Reshaping a minibinder against the thioesterase THEM4

The target is acyl-coenzyme A thioesterase THEM4 from Selenomonadales, or possibly one domain of it: MCFACGKHNPIGLKLEFHEEQDTYRTTFTAGPEHQGYDGIVHGGIVSTLLDEVMARYLYAKGHNAVTARLDVRFKKPTPIGEPLFITGKITGQRGNMVELNGTIELADGTVTAQAKATVAVLED

The starting design is a 63-residue minibinder: EVYTTDVRVEDYDGNVFELSDLRYPNDTLAAYPYYEDGDYYLSAVSYNDDGEYYPATYRRRRH

A model of the two together, with the target as the first chain:
């Protein structure tokens, strides 16, 4: 099952992102079709949300990029049925290597997952 | 040029899973832990534009 395979995937996430300075943000409310265990978002979808907010951010800025390292921490179960606040931020850059972090928060500020990525920007 | 990706995942209980040199033919990577048959596993996948994917499953020895 492909969670992010283009617009014809029936379980595609359909995320809408907004950029504010160095921060890339979206919201997402998961339904039963996104759960792994009853009431809990599938871990693959959690990881995909974090990857999208970080790696796709560079794509939105017009960069072709490849992830060199992905570090994901699952802190708490992510519930379905309530809005999730997903934030990506560029934390550093050295040459063509960009470092980012990402978080998933509930409305009350509870962090359910965090990620760090090191991405190589490719230019022609 | 083919790039590879290193992945680290920490689950709710502090178990750490690491995979290195994953082949990364497209931009999408999903990595998550799961429990099956009394053991913990890490599933990691990447997808290319043609819908091909490169799954890897890693069994983490319990602490």
């Amino acid at each position: 099952m492909c969670f992010a395979c283009g617009k014809h995937n029936p379980i595609g996430l359909k995320l809408e992102f907004h950029e504010e300075q160095d921060t890339y943000r979206t919201t997402f409310t998961a339904g039963p079709e996104h759960q792994g265990y009853d009431g809990i978002v599938h871990g693959g979808i959690v990881s995909t949300l974090l990857d999208e907010v970080m790696a796709r951010y560079l794509y939105a800025k017009g960069h072709n990029a490849v992830t060199a390292r992905l570090d994901v921490r699952f802190k708490k179960p992510t519930p379905i049925g309530e809005p999730l606040f997903i934030t990506g931020k560029i934390t550093g850059q050295r040459g063509n290597m960009v470092e980012l972090n990402g978080t998933i928060e509930l409305a009350d500020g509870t962090v359910t997952a965090q990620a760090k990525a090191t991405v190589a920007v490719l230019e022609d | 040029e083919v790039y590879t990706t290193d992945v680290r995942v920490e689950d709710y209980d502090g178990n750490v899973f690491e995979l290195s040199d994953l082949r990364y033919p497209n931009d999408t990577l999903a990595a998550y832990p799961y429990y099956e048959d009394g053991d913990y596993y890490l599933s990691a996948v990447s997808y290319n534009d043609d819908g091909e994917y490169y799954p890897a499953t890693y069994r983490r020895r319990r602490h």

The site centers on a target strand running from Ala65 to Phe74, beside a helix that carries Ser47 and Asp51. The binder's first strand pairs with that target strand, while its third reaches the helix. Every structure and outcome here comes from computation, not measurement. Each step tests one change against the best design so far, called the parent sequence.

Problem. The binder's Glu10 hydrogen-bonds through its backbone to target Val72 and Phe74 and forms a salt bridge with Arg73. What would you expect changing glutamate 10 to lysine to do to binding?

Solution. Probably weaken it, and the model cannot place the variant with confidence. Lysine presumably turns attraction to Arg73 into repulsion.

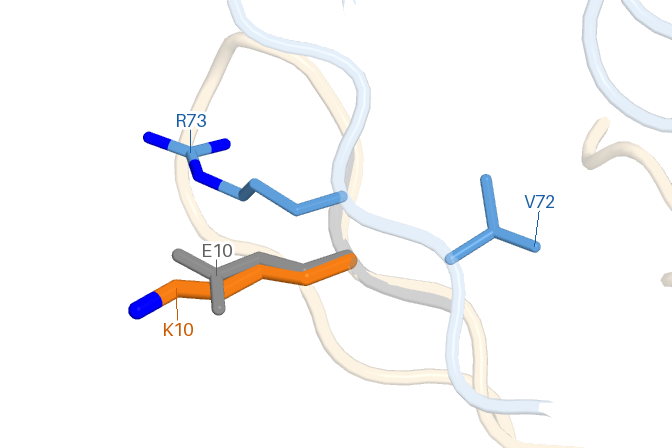
Glutamate 10 to lysine near target Val72 and Arg73, with the old side chain gray, the new one orange and target residues blue. Each close-up shows one of several predicted models, with close polar atoms joined by dashes; a bond that most other predictions lack is treated as absent in the text.

Problem. The binder's loop residue Asp27 has no steady target contact. Would changing aspartate 27 to serine strengthen the grip?

Solution. No, predicted binding stays roughly where it was. Serine finds no partner either, though binder Thr28 now meets target Arg56, and binder Arg8 comes near the like-charged Arg73. The change is not kept.

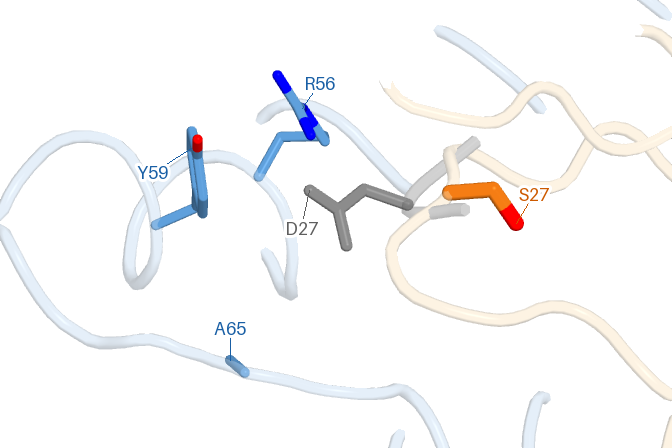
Aspartate 27 to serine, with target Arg56, Tyr59 and Ala65.

Problem. The binder's Leu29 rests against target Leu70, and its backbone hydrogen-bonds to Asp51. Should we worry about changing leucine 29 to glutamate?

Solution. Yes, binding is predicted to worsen greatly, with no reliable pose. Glutamate likely spoils a hydrophobic contact while bringing negative charge near Asp51.

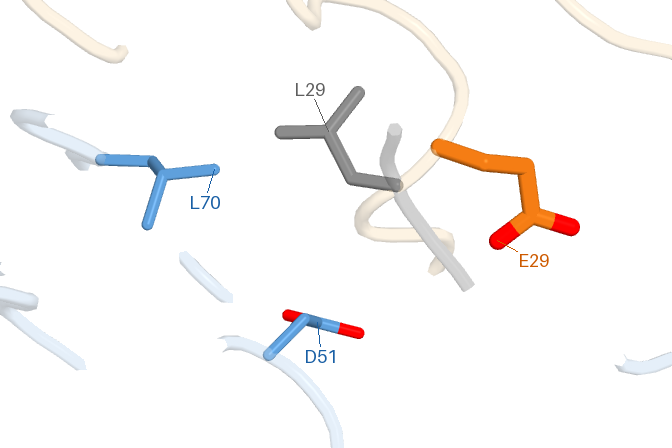
Leucine 29 to glutamate, overlaid on the parent's pose, with target Asp51 and Leu70.

Problem. The binder's Val9, in the first strand, leans on target Phe74. Does changing valine 9 to methionine reduce affinity?

Solution. Yes, predicted affinity falls, and the pose becomes uncertain. Short, branched valine favors strands and may fit here better than a longer side chain.

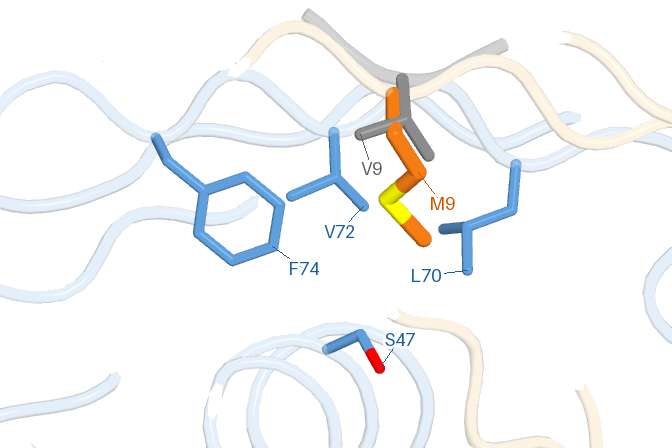
Valine 9 to methionine, with target Ser47, Leu70, Val72 and Phe74.

Problem. Return to the binder's Glu10 and its salt bridge with target Arg73. What might changing glutamate 10 to arginine do?

Solution. Probably weaken binding a great deal, and no dependable pose emerges. Both positive replacements lose ground, suggesting that Arg73 wants an opposite charge.

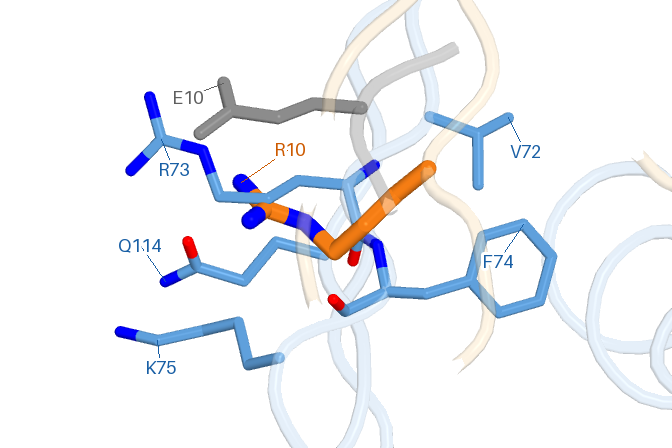
Glutamate 10 to arginine, overlaid on the parent's pose, with target Val72, Arg73, Phe74 and Lys75.

Problem. The binder's Leu29 lies against target Leu70. Would changing leucine 29 to tyrosine tighten the hold?

Solution. No, the modelled grip is far weaker and the placement doubtful. Tyrosine is uncharged, so charge alone cannot explain this position, which seems to prefer leucine's size and nonpolar shape.

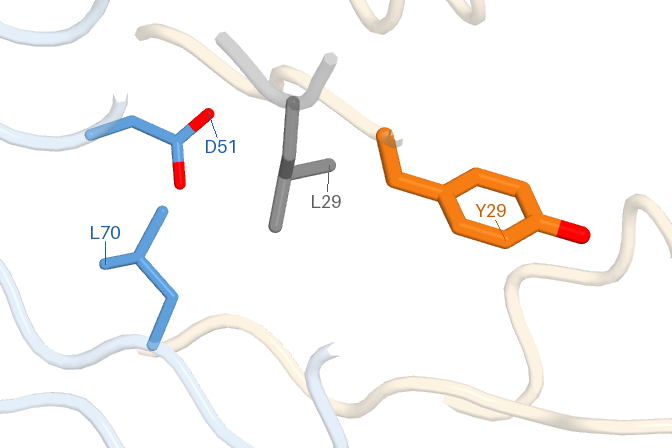
Leucine 29 to tyrosine, with target Asp51 and Leu70.

Problem. The binder's Tyr32, in the third strand, covers target His42, Gly43, Gly44 and Phe74. Could changing tyrosine 32 to methionine wreck binding?

Solution. Binding is predicted to suffer, and the model settles on no convincing arrangement. Glycines leave backbone exposed, and a flat ring may cover it better than a flexible chain.

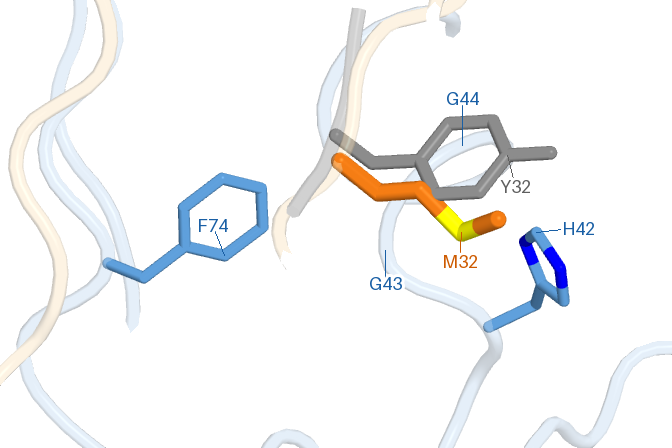
Tyrosine 32 to methionine, with target His42, Gly43, Gly44 and Phe74.

Problem. The binder's Pro55, in the fifth strand, makes no lasting target contact. Does changing proline 55 to glutamate lower affinity?

Solution. No, it raises predicted affinity, and the change enters the parent sequence. Glu55 only grazes target Cys2, which explains little. Removing proline, which lacks a backbone hydrogen-bond donor, may help the binder's own strand.

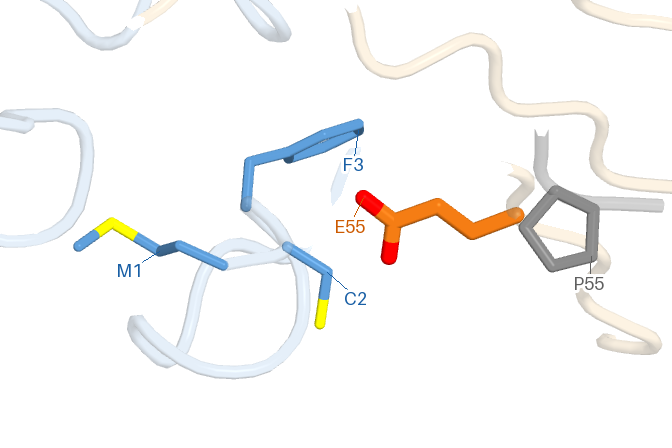
Proline 55 to glutamate, with target Met1, Cys2 and Phe3.

Problem. The binder's Val7, in the first strand, just brushes target Leu70. What, if anything, would changing valine 7 to alanine do?

Solution. Probably weaken binding severely, with no trustworthy pose left. So light a contact hardly accounts for that. Valine may be bracing the strand that pairs with the target.

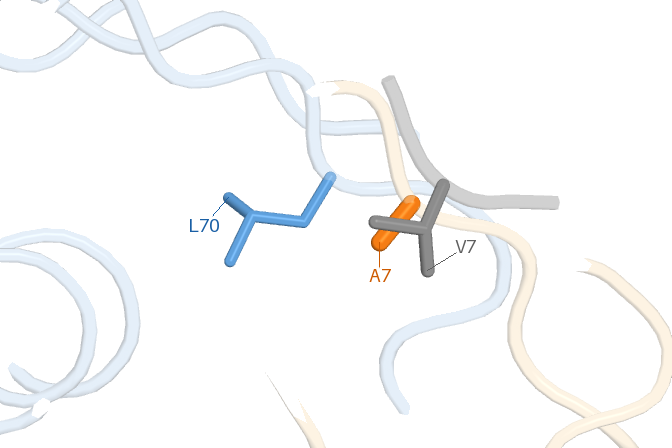
Valine 7 to alanine, with target Leu70.

Problem. The binder's Asp21, in the second strand, has no regular partner on the target. Would changing aspartate 21 to valine strengthen the grip?

Solution. Yes, predicted binding strengthens, and we keep the change. Val21 makes no steady contact either, but binder Asn26 now packs against target Tyr59 and hydrogen-bonds with Asn64 and Ala65. Binder Thr5, Val45 and Tyr53 lose contacts with target Ala68, Phe3 and Ala4, respectively. Valine's preference for strands may help position the nearby loop.

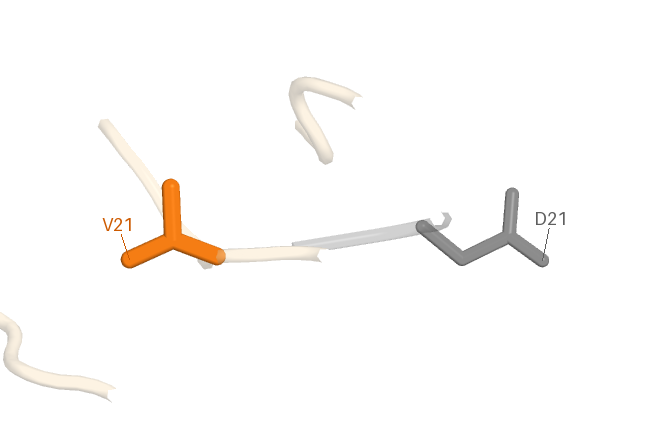
Aspartate 21 to valine, with the old binder overlaid on the new pose and no target residue near enough to draw.

Problem. The binder's Arg23, also in the second strand, lies on target Val66. Is changing arginine 23 to histidine cause for concern?

Solution. No, it is expected to enhance binding, and it joins the parent sequence. His23 keeps Val66, packs against Thr67 and hydrogen-bonds to that residue's backbone. Binder Thr28 and Leu29 gain contacts with target Asp51 and Thr67, respectively, while binder Thr5 trades Arg69 for Ala68. The compact ring plausibly fits the strand's edge better.

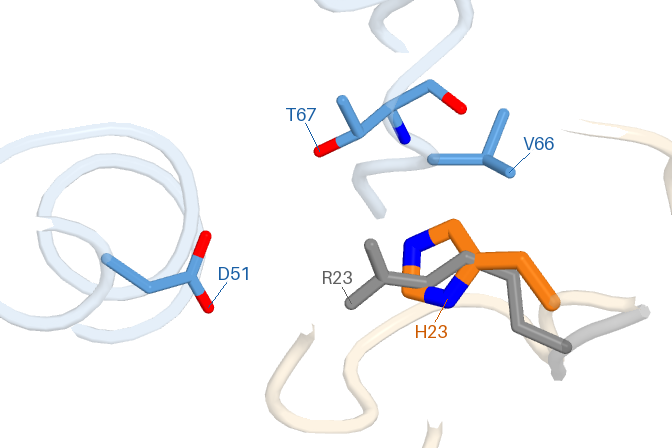
Arginine 23 to histidine, with target Asp51, Val66 and Thr67.

Problem. The binder's Pro33, in the third strand, touches target Phe74. Does changing proline 33 to phenylalanine cost affinity?

Solution. No, predicted affinity holds about level. Phe33 still meets Phe74, and binder Tyr34 and Tyr47 reach target Met1 and Asn9, respectively, to no clear benefit. Proline stays.

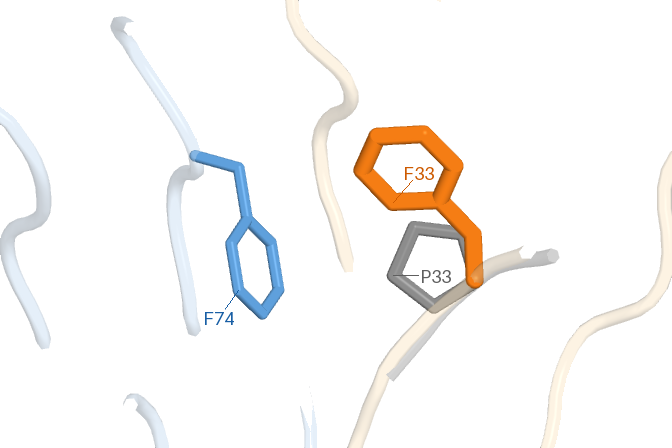
Proline 33 to phenylalanine, with target Phe74.

Problem. Consider again the binder's Val9, against target Phe74. What do you expect from changing valine 9 to tryptophan?

Solution. Probably much weaker binding. Trp9 touches target Val72 as well as Phe74, but binder Thr5, Thr28 and Pro33 lose their packing on Ala68, Asp51 and Phe74, respectively. Taken with methionine, this suggests that larger side chains crowd the interface.

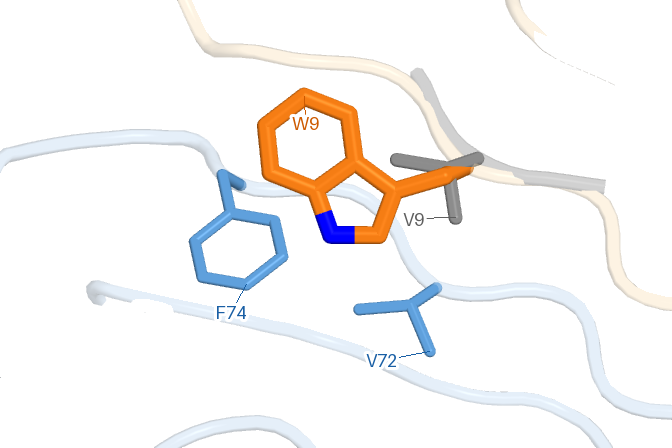
Valine 9 to tryptophan, with target Val72 and Phe74.

Problem. The binder's Tyr35, in the third strand, skims target Tyr37. Would changing tyrosine 35 to aspartate improve the grip?

Solution. No, computed binding hardly moves, so the parent sequence stands. Asp35 skims Tyr37 too, and binder Thr28 loses target Asp51. The ring apparently contributes little.

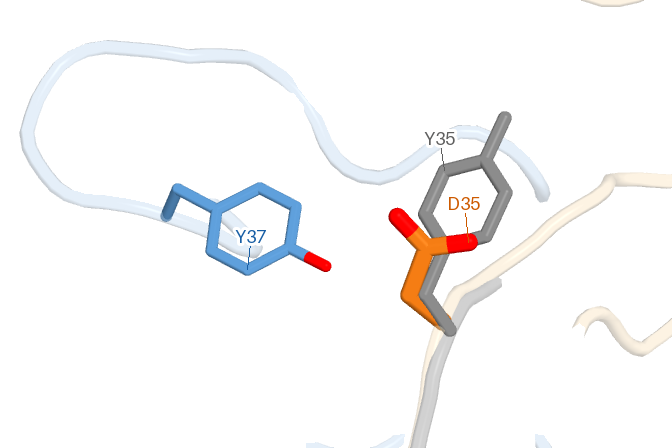
Tyrosine 35 to aspartate, with target Tyr37.

Problem. The binder's Pro33 sits against target Phe74. Should changing proline 33 to alanine worry us?

Solution. No, the prediction leaves binding much the same, and the change is set aside. Ala33 has no steady contact, and binder Thr28 slips off target Asp51. With both large and small replacements tolerated, this contact with Phe74 looks dispensable.

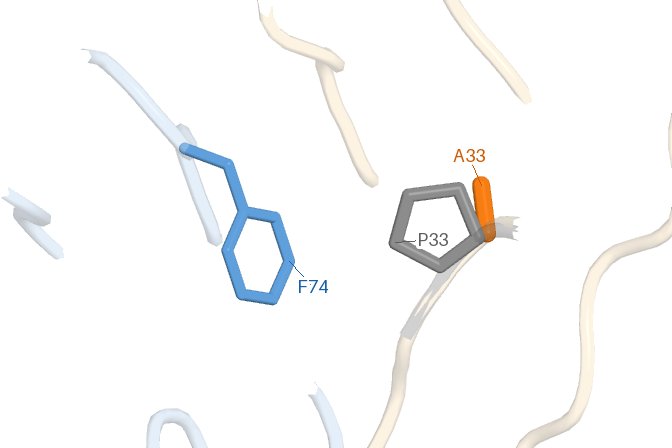
Proline 33 to alanine, with target Phe74.

Problem. The binder's loop residue Asp49 lightly touches target Ile11. Does changing aspartate 49 to glutamate reduce affinity?

Solution. No, modelled affinity is about as before. The longer side chain packs against Ile11, but an acid presumably gains little from a hydrophobic neighbor. Aspartate remains.

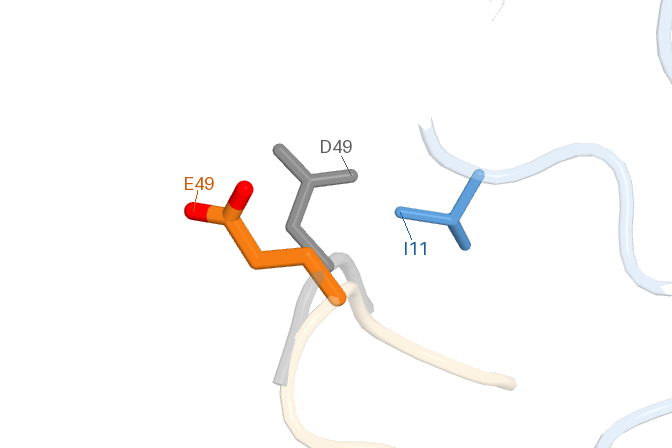
Aspartate 49 to glutamate, with target Ile11.

Problem. The binder's Tyr35 makes only glancing contact with target Tyr37. What would changing tyrosine 35 to asparagine do?

Solution. Probably next to nothing, and it is not adopted. Asn35 has no steady contact, while binder Thr28 exchanges packing on target Asp51 for a hydrogen bond to Arg56. Position 35 again seems peripheral.

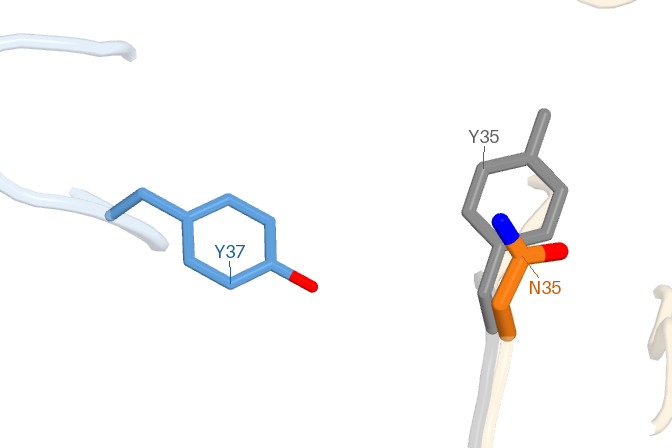
Tyrosine 35 to asparagine, with target Tyr37.

The best design carries proline 55 to glutamate, aspartate 21 to valine and arginine 23 to histidine. It is predicted to bind far better than the start, with a confidently modelled interface: EVYTTDVRVEDYDGNVFELSVLHYPNDTLAAYPYYEDGDYYLSAVSYNDDGEYYEATYRRRRH

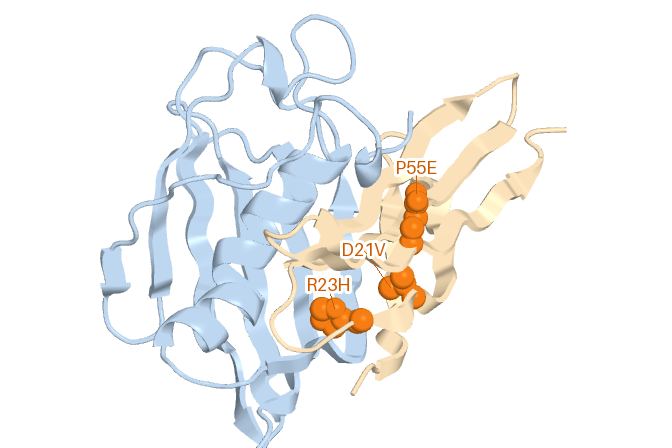
The final complex, with the target pale blue, the binder pale orange and side chains that differ from the start as orange spheres.

What does this target want? The predictions favor a binder strand whose backbone, at Asp6, Arg8, Glu10 and Tyr12, pairs with the target from Ala68 to Phe74. Along it, they favor valine at binder positions 7 and 9 and an acid at 10, facing target Arg73. Beside it, they favor leucine at 29 against target Leu70, a flat ring at 32 over Gly43 and Gly44, and histidine at 23 by Val66 and Thr67, with binder Asn26 bonding to target Asn64 and Ala65. Valine at 21 and glutamate at 55 appear to help indirectly, while binder positions 27, 33, 35 and 49 tolerate the changes tried.

The predictions argue against positive charge at binder position 10, extra bulk at 9, trimming 7 to alanine, an acid or tyrosine at 29, and swapping the ring at 32 for a flexible chain.